The target is a YbjN domain-containing protein from Thermus: MLSMQKVVQDLSAFVKSQGWTIRLQKVDEDGDGIVAFSPKDGFNLTLMVSPEQDGLFFYILGGAYSSKEFAGLSLEALALAVTSKIKAAKCFTDNDGDLHFRIEGFTHDPATLPPILPRLVKVLDDATDIAAAFRLFRGLLGR

The starting binder is a nanobody (VHH) of 113 residues: QVQLVESGGGLVQPGRSLRLSCAASGYSISYRYLAWYRQAPGKQRELVASIFPRGSTKYADSVKGRFTISRDNGKNTVYLQMNSLKPEDTAVYYCNVNNTDYWGQGTQVTVSS

Structure prediction before any mutation:
């Protein structure tokens, strides 16, 4: 039987133990939990956890990249290419045409999530670097 | 750059309604916790309403049954429907995403005869 208050408390304790800044820690009446945190300045992540019949569903995501940052590029093609090549993460566009990176998963044991969290954070941080590198390549190609 | 722009405030008589909007840009509201706060002069900013990604809502006791928070992910906009307004609802209203440092200028709501 899952205590979502304890799950969120344990996740938040782990985040703090990494030296990451907690911005929000809440559990709602349906047992959905949120831990919003920043591993470094300007890198803001949202971790959501939801009770499931046999464990917990989670997702973690960062900020969106504006379609304006990638002018002249097919964001859909970029999203597909990134999704096909990066572990664990989906890359997709939203209804505003902005680019997102999100990791989702299930676990039967919430205690397994904190140990993998640094790897998930790394994947999302790398996705940010991929977007930055792509802007650089655009600059070089436009010469 | 993240921007939050609140609108829809104004001067209204007690008992009337207002609908506040908060348009976000540079940051998606999808899959995130959203909230409305208010701040009256000389008081601390207080939580008014919040909505979780799956739609669960929570309200301050002082506004339950009168206010409704909602979201339109397609328009990247969060709303606050305020019914049966009272003088004590007078404040600057702010929206927020994931209780981050991203705040807009707010929108003034004044409920007075």
């Amino acid at each position: 039987m899952l205590s979502m208050q304890k799950v969120v408390q344990d996740l938040s304790a782990f985040v703090k133990s990494q030296g990451w800044t907690i911005r929000l820690q809440k559990v709602d009446e349906d047992g959905d939990g949120i831990v919003a945190f920043s591993p470094k300045d300007g890198f803001n992540l949202t971790l959501m956890v939801s009770p499931e019949q046999d464990g917990l569903f989670f997702y973690i995501l960062g900020g969106a990249y504006s379609s304006k940052e990638f002018a002249g590029l097919s964001l859909e093609a970029l999203a597909l290419a990134v999704t096909s090549k990066i572990k664990a993460a989906k890359c997709f566009t939203d209804n505003d045409g902005d680019l997102h990176f999100r990791i989702e998963g299930f676990t039967h044991d919430p205690a397994t999530l904190p140990p993998i969290l640094p790897r998930l954070v790394k994947v999302l941080d790398d996705a940010t670097d991929i977007a930055a590198a792509f802007r650089l390549f655009r600059g070089l190609l436009g010469r | 750059q993240v921007q939050l722009v609140e609108s829809g405030g104004g001067l209204v008589q007690p008992g009337r309604s207002l609908r506040l909007s908060c348009a976000a840009s540079g940051y998606s509201i999808s899959y995130r916790y959203l909230a409305w706060y208010r701040q009256a002069p000389g008081k601390q900013r207080e939580l008014v309403a919040s909505i979780f990604p799956r739609g669960s809502t929570k309200y301050a006791d002082s506004v339950k049954g009168r206010f409704t928070i909602s979201r339109d992910n397609g328009k990247n906009t969060v709303y606050l429907q305020m019914n049966s307004l009272k003088p004590e609802d007078t404040a600057v209203y702010y929206c927020n995403v994931n209780n981050t440092d991203y705040w807009g200028q707010g929108t003034q709501v004044t409920v007075s005869s």

Residues are numbered sequentially along each chain, not by an antibody scheme. All structures and binding outcomes here are computed, not measured.

The site is a set of target strands and adjoining loops, where hydrophobic residues such as Leu24, Ile34, Met48 and Leu61 lie among charged ones such as Lys26, Asp28 and Asp32. The nanobody meets it with Tyr31, Arg32 and Tyr33 from CDR1, Phe52, Pro53, Arg54 and Ser56 from CDR2, and Asn98, Asn99 and Tyr102 from CDR3. Each mutant is made from, and compared with, the current lead, meaning the best design so far.

## Mutant 1: P53V and D101S

Introduce P53V and D101S, and what you get is a predicted decline in binding. In the lead, Pro53 rests against target Met48, while Asp101 in CDR3 only grazes target Arg23. The mutant has no reliable pose to inspect. Proline's rigid ring may help shape CDR2, but the two changes cannot be separated, and neither is kept.

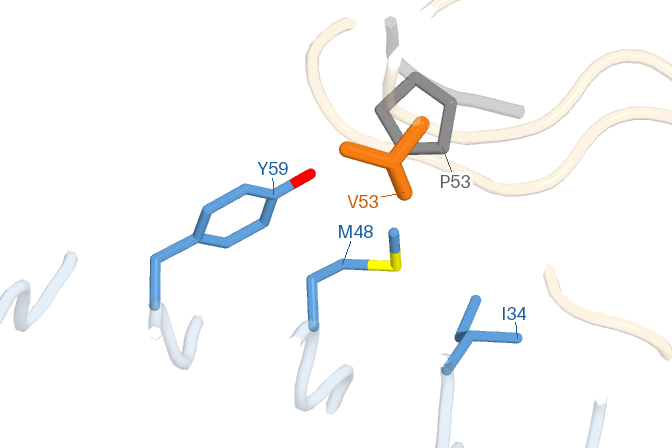
P53V is overlaid on the lead's pose, with the old side chain gray, the new one orange, and target Ile34, Met48 and Tyr59 blue. Throughout, dashed lines are the polar contacts of just the one model drawn; the text counts only contacts that most of the models share.

## Mutant 2: Y31S and F52D

The outcome of Y31S with F52D is a predicted loss of binding. Tyr31 lies against target Tyr59, Leu61, Phe92 and Arg102, and Phe52 covers target Lys26, Val27, Asp28, Asp32 and Ile34. Small polar residues probably cannot fill the space these rings leave. The mutant cannot be placed with confidence, and the lead stands.

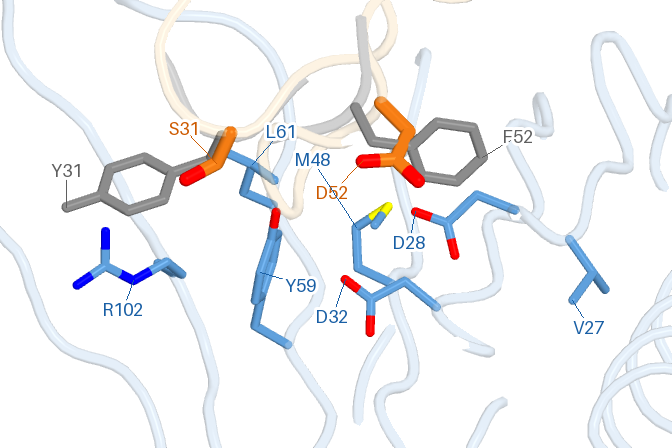
Y31S and F52D are overlaid on the lead's pose near target Asp28, Asp32, Tyr59 and Arg102.

## Mutant 3: P53V and R54Y

What is modeled here is P53V with R54Y, and it appears to impair binding. Arg54 forms a salt bridge with target Asp32, which neutral tyrosine cannot reproduce. That is a plausible cost, but the new pose is uncertain and the proline beside target Met48 is gone too. Both changes are dropped.

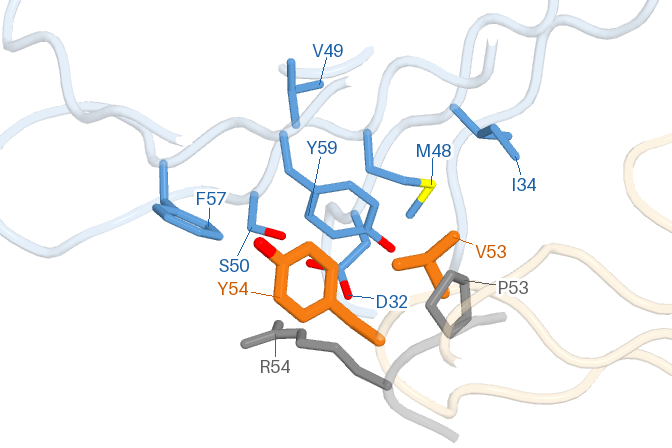
R54Y and P53V are overlaid on the lead's pose near target Asp32, Met48, Ser50 and Tyr59.

## Mutant 4: F52D

If F52D alone is applied, binding is expected to go down. No dependable pose emerges, but this time the effect belongs to one position. Aspartate removes the ring that covers target Ile34 and would put a negative charge near target Asp28 and Asp32, so lost packing and repulsion may both contribute. Phe52 stays.

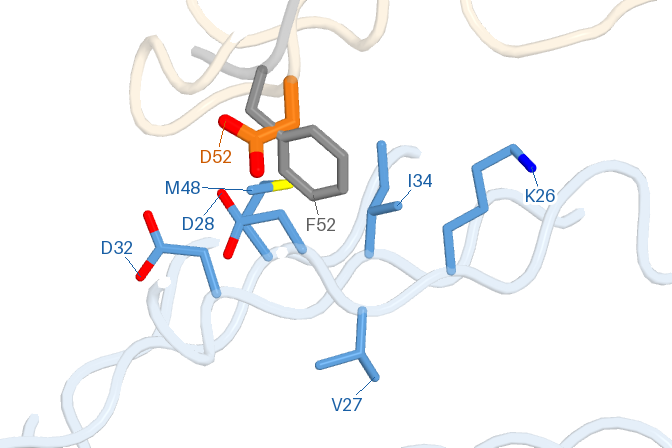
F52D is overlaid on the lead's pose among target Lys26, Asp28, Asp32 and Ile34.

## Mutant 5: R54Y and N98P

Introduce R54Y and N98P, and predicted binding declines. Asn98 touches target Ala36 and hydrogen-bonds to target Thr46. Proline has no polar side chain for that bond and restricts the backbone, while R54Y again removes the charge facing target Asp32. With the mutant's placement unresolved, either could be responsible, and the lead is unchanged.

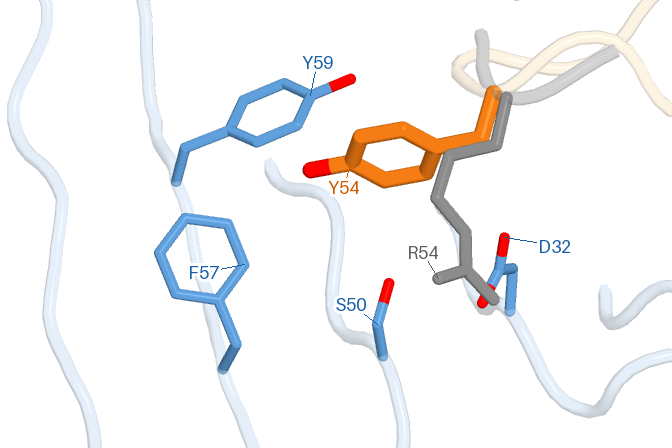
R54Y is overlaid on the lead's pose beside target Asp32, Ser50, Phe57 and Tyr59.

## Mutant 6: Y31P and F52L

The computed outcome of Y31P with F52L is a loss of binding. Besides its packing, Tyr31 makes a backbone hydrogen bond with target Tyr59, which proline could disturb. Leucine keeps position 52 hydrophobic but lacks a flat aromatic face. There is no trustworthy pose to check either idea against, and the pair is set aside.

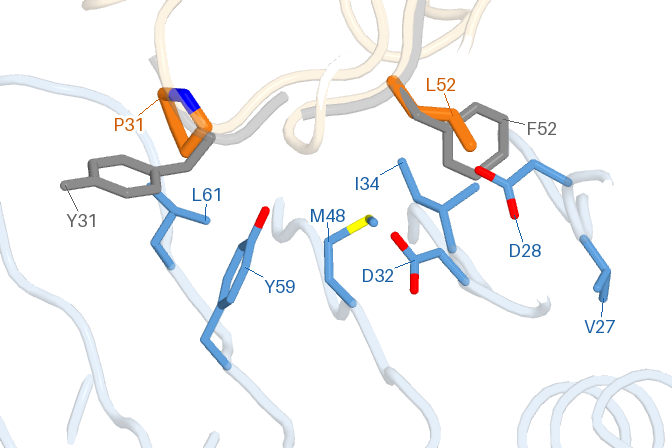
Y31P and F52L are overlaid on the lead's pose near target Asp32, Ile34, Tyr59 and Leu61.

## Mutant 7: N98D and T100S

Modeled next are N98D and T100S in CDR3, and they appear to enhance binding. The binder's Asp98 keeps the hydrogen bond to target Thr46 and adds a backbone hydrogen bond with target Arg23, though it leaves target Ala36. Ser100, like the threonine before it, only brushes Arg23. Elsewhere, Tyr31 loses its packing against target Leu61.

Aspartate is nearly the same shape as asparagine, so it may preserve the fit while the loop settles differently. The contacts point to position 98 without isolating it. Both changes enter the current lead.

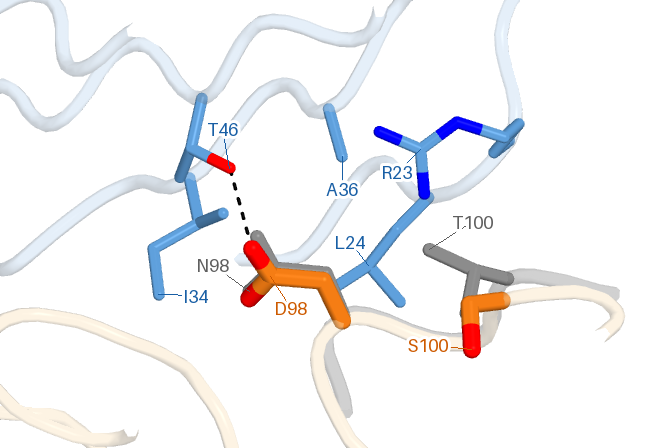
N98D and T100S are shown with target Arg23, Leu24, Ile34, Ala36 and Thr46.

## Mutant 8: R32F and R54V

If R32F and R54V are applied, binding is predicted to fall sharply. In the current lead, Arg32 lies along target Leu61 and hydrogen-bonds to target Thr46 and the Gly62 backbone. Arg54 pairs with target Asp32 and hydrogen-bonds to target Ser50. Neither hydrophobic side chain can make such polar contacts, which may be why no convincing pose is found. Both arginines stay.

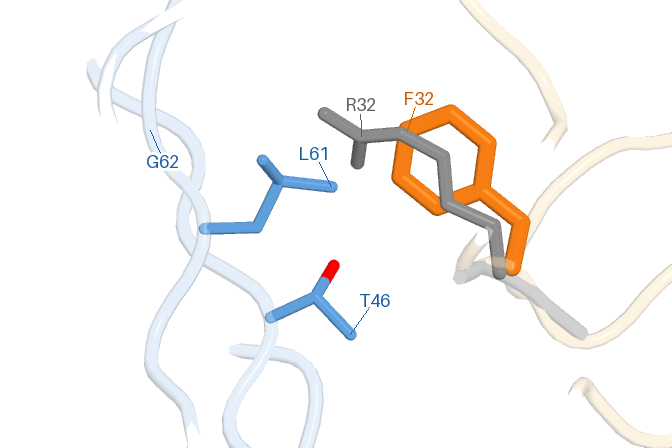
R32F is overlaid on the lead's pose beside target Thr46, Leu61 and Gly62.

## Mutant 9: S28A and D101E

Introduce S28A and D101E, and you get an improvement in predicted binding. Ser28 in CDR1 hardly reaches target Asp94 and His100, whereas Ala28 settles against the target's Asp98. Asp101 has no steady partner, but Glu101 hydrogen-bonds to target Asn44, plausibly because its extra methylene extends its reach. Either new contact could explain the gain, and both changes are carried forward.

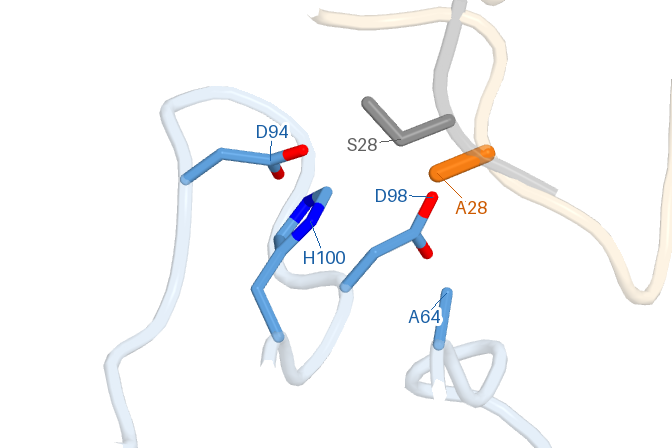
S28A is shown with target Ala64, Asp94, Asp98 and His100.

## Mutant 10: Y33E and F52E

The outcome of Y33E with F52E is a large predicted loss of binding. Tyr33 sits against target Leu24, Lys26 and Ile34, sharing the latter two with Phe52. Glutamate might seem a partner for that lysine, but burying two charges near hydrophobic and acidic residues probably costs much more than a salt bridge returns. The new pose is unreliable, and the lead holds.

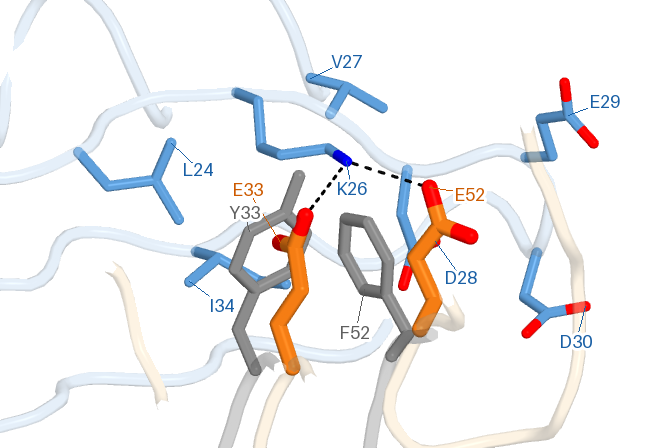
F52E and Y33E are shown with target Leu24, Lys26, Asp28 and Ile34.

## Mutant 11: Y31D

Here Y31D is modeled alone, and it appears to impair binding severely. In the current lead, Tyr31 packs against target Tyr59 and Arg102, with its backbone hydrogen bond to Tyr59. Aspartate could in principle pair with the arginine, yet no clear binding mode results. The likely lesson is that this spot needs the ring's broad surface, so Tyr31 is retained.

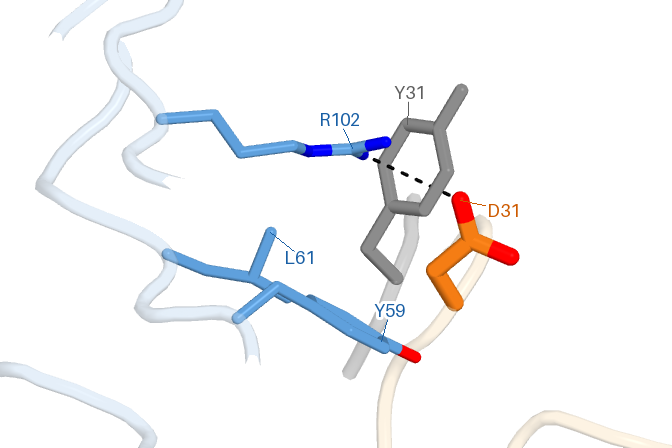
Y31D is shown with target Tyr59, Leu61 and Arg102.

## Mutant 12: Y31D and N99V

If Y31D is combined with N99V, expected binding again drops steeply, leaving no credible pose. Asn99 touches target Leu24 and hydrogen-bonds to the backbone of target Arg23, a bond valine's side chain cannot make. Because Y31D alone already gives a large drop, this says little about position 99. Neither change is kept.

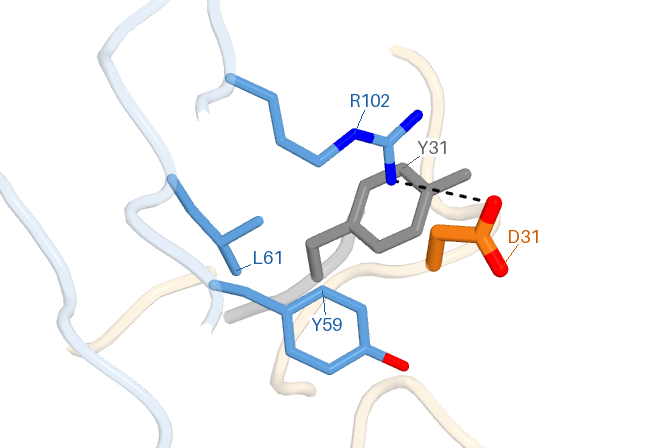
The Y31D change of this pair is shown beside target Tyr59, Leu61 and Arg102.

## Mutant 13: Y33R and Y102R

Introduce Y33R and Y102R, and the result is a steep decline in computed binding. Arginine at 33 would replace the ring on target Leu24 and Ile34 with a positive charge beside target Lys26. Tyr102 by now only skims target Asn44, making position 33 the likelier cause, although the uncertain pose cannot confirm it. The lead stays as it is.

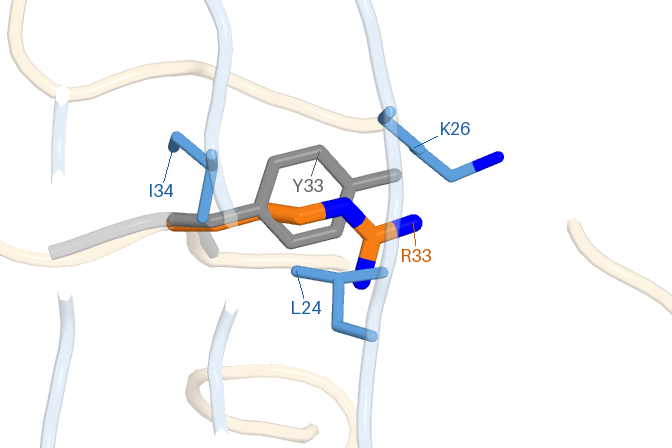
Y33R is overlaid on the lead's pose near target Leu24, Lys26 and Ile34.

## Mutant 14: R32F and Y33W

The predicted outcome of R32F with Y33W is a heavy loss of binding. Arg32 contacts target Leu61, and Tyr33 contacts target Leu24, Lys26 and Ile34. Aromatic replacements look reasonable for such neighbors, but a rigid ring at 32 or a larger one at 33 may not fit. The mutant has no well-defined placement and is discarded.

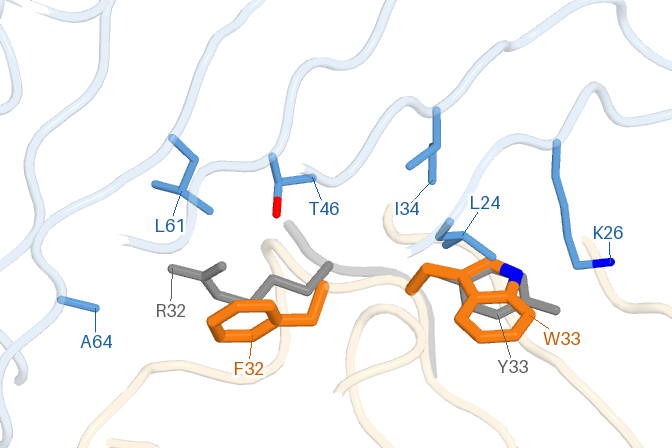
R32F and Y33W are overlaid on the lead's pose near target Leu24, Lys26, Ile34 and Leu61.

## Mutant 15: Y31F and R54V

This mutant models Y31F with R54V, and the pair appears to weaken binding greatly. Phenylalanine keeps the ring that meets target Tyr59 and Arg102 but lacks the hydroxyl, while valine cannot bond to target Asp32 or Ser50 as Arg54 does. Without a reliable pose or a test of Y31F alone, the hydroxyl's worth remains open. Neither change is adopted.

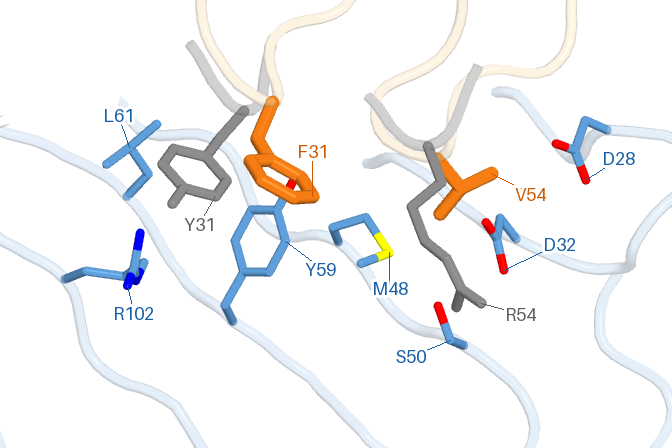
Y31F and R54V are overlaid on the lead's pose near target Asp32, Ser50, Tyr59 and Arg102.

## Mutant 16: K58E and N99G

If K58E and N99G are applied, binding is predicted to go up. Lys58 in CDR2 has no lasting target contact, but Glu58 forms a salt bridge with target Lys26. Gly99 gives up asparagine's hydrogen bond to target Arg23 and most of its contact with target Leu24. Meanwhile, Pro53 shifts from target Ile34 to Met48, and Arg54 loses its bond to target Ser50.

The new charge pair may outweigh these losses, or glycine's flexibility may ease CDR3. Both changes join the current lead.

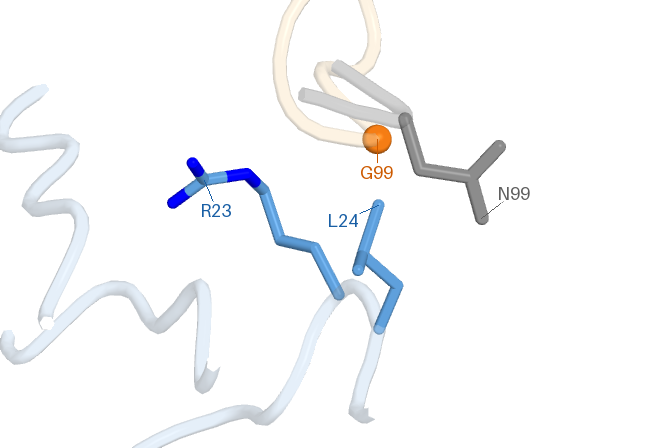
N99G is shown with target Arg23 and Leu24.

## Mutant 17: R54L

Introduce R54L, and modeled binding declines. Leucine finds packing against target Met48, and Phe52 picks up target Val27, but the salt bridge to target Asp32 disappears. So do Glu58's bridge to target Lys26 and Glu101's bond to target Asn44. The added hydrophobic contact apparently does not repay the polar losses, and Arg54 stays.

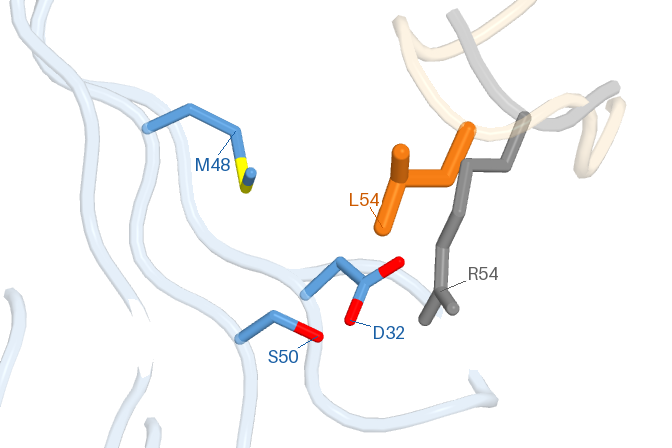
R54L is shown with target Asp32, Met48 and Ser50.

## Mutant 18: R32Q

The outcome of R32Q is a predicted gain in binding. Gln32 still lies against target Leu61 but loses the hydrogen bond to the backbone of target Gly62, so its own contacts do not explain the result. Elsewhere, Ala28 meets target Phe92, Tyr31 hydrogen-bonds to target Arg102, and framework Asn73 makes a backbone hydrogen bond with target Asn95. A shorter, still flexible polar side chain may let this side of the binder seat better. The change is kept.

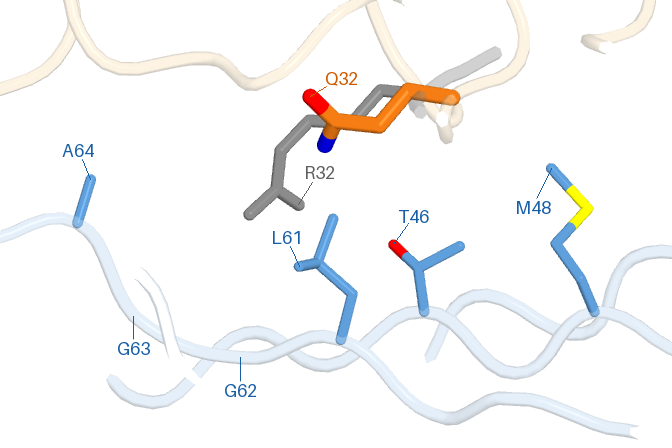
R32Q is shown with target Thr46, Met48, Leu61 and Gly62.

## What the target wants

The best design carries S28A, R32Q, K58E, N98D, N99G, T100S and D101E. Its interface is modeled with confidence, and it is predicted to bind far better than the starting nanobody.

Its sequence is: QVQLVESGGGLVQPGRSLRLSCAASGYAISYQYLAWYRQAPGKQRELVASIFPRGSTEYADSVKGRFTISRDNGKNTVYLQMNSLKPEDTAVYYCNVDGSEYWGQGTQVTVSS

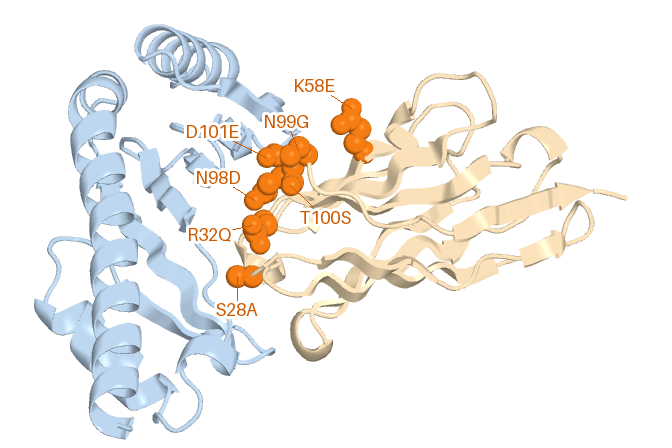
The whole final complex is shown with the target pale blue, the binder pale orange, and side chains that differ from the start as orange spheres.

The predictions favor an aromatic core: Tyr31 against target Tyr59, Phe92 and Arg102, and Tyr33 and Phe52 around target Lys26 and Ile34. Beside it, they favor keeping Pro53 on target Met48 and a positive Arg54 facing target Asp32. The evidence is most direct at positions 31, 52 and 54, each of which is changed on its own.

Around that core, they favor glutamine over arginine at binder position 32. Paired changes also support a small alanine at 28, glutamate at 58 facing target Lys26, and aspartate at 98 bonding to target Thr46, followed by Gly99, Ser100 and Glu101, which make no firm contacts in the final complex. Hydrogen bonds from Ser56 to target Asp28, and from framework Asn73 and Asn76 to target Asn95 and Asp96, complete the rim.

The predictions argue against small or charged replacements for the core aromatics, trading the Arg54 salt bridge for hydrophobic packing, and placing phenylalanine at 32 together with tryptophan at 33.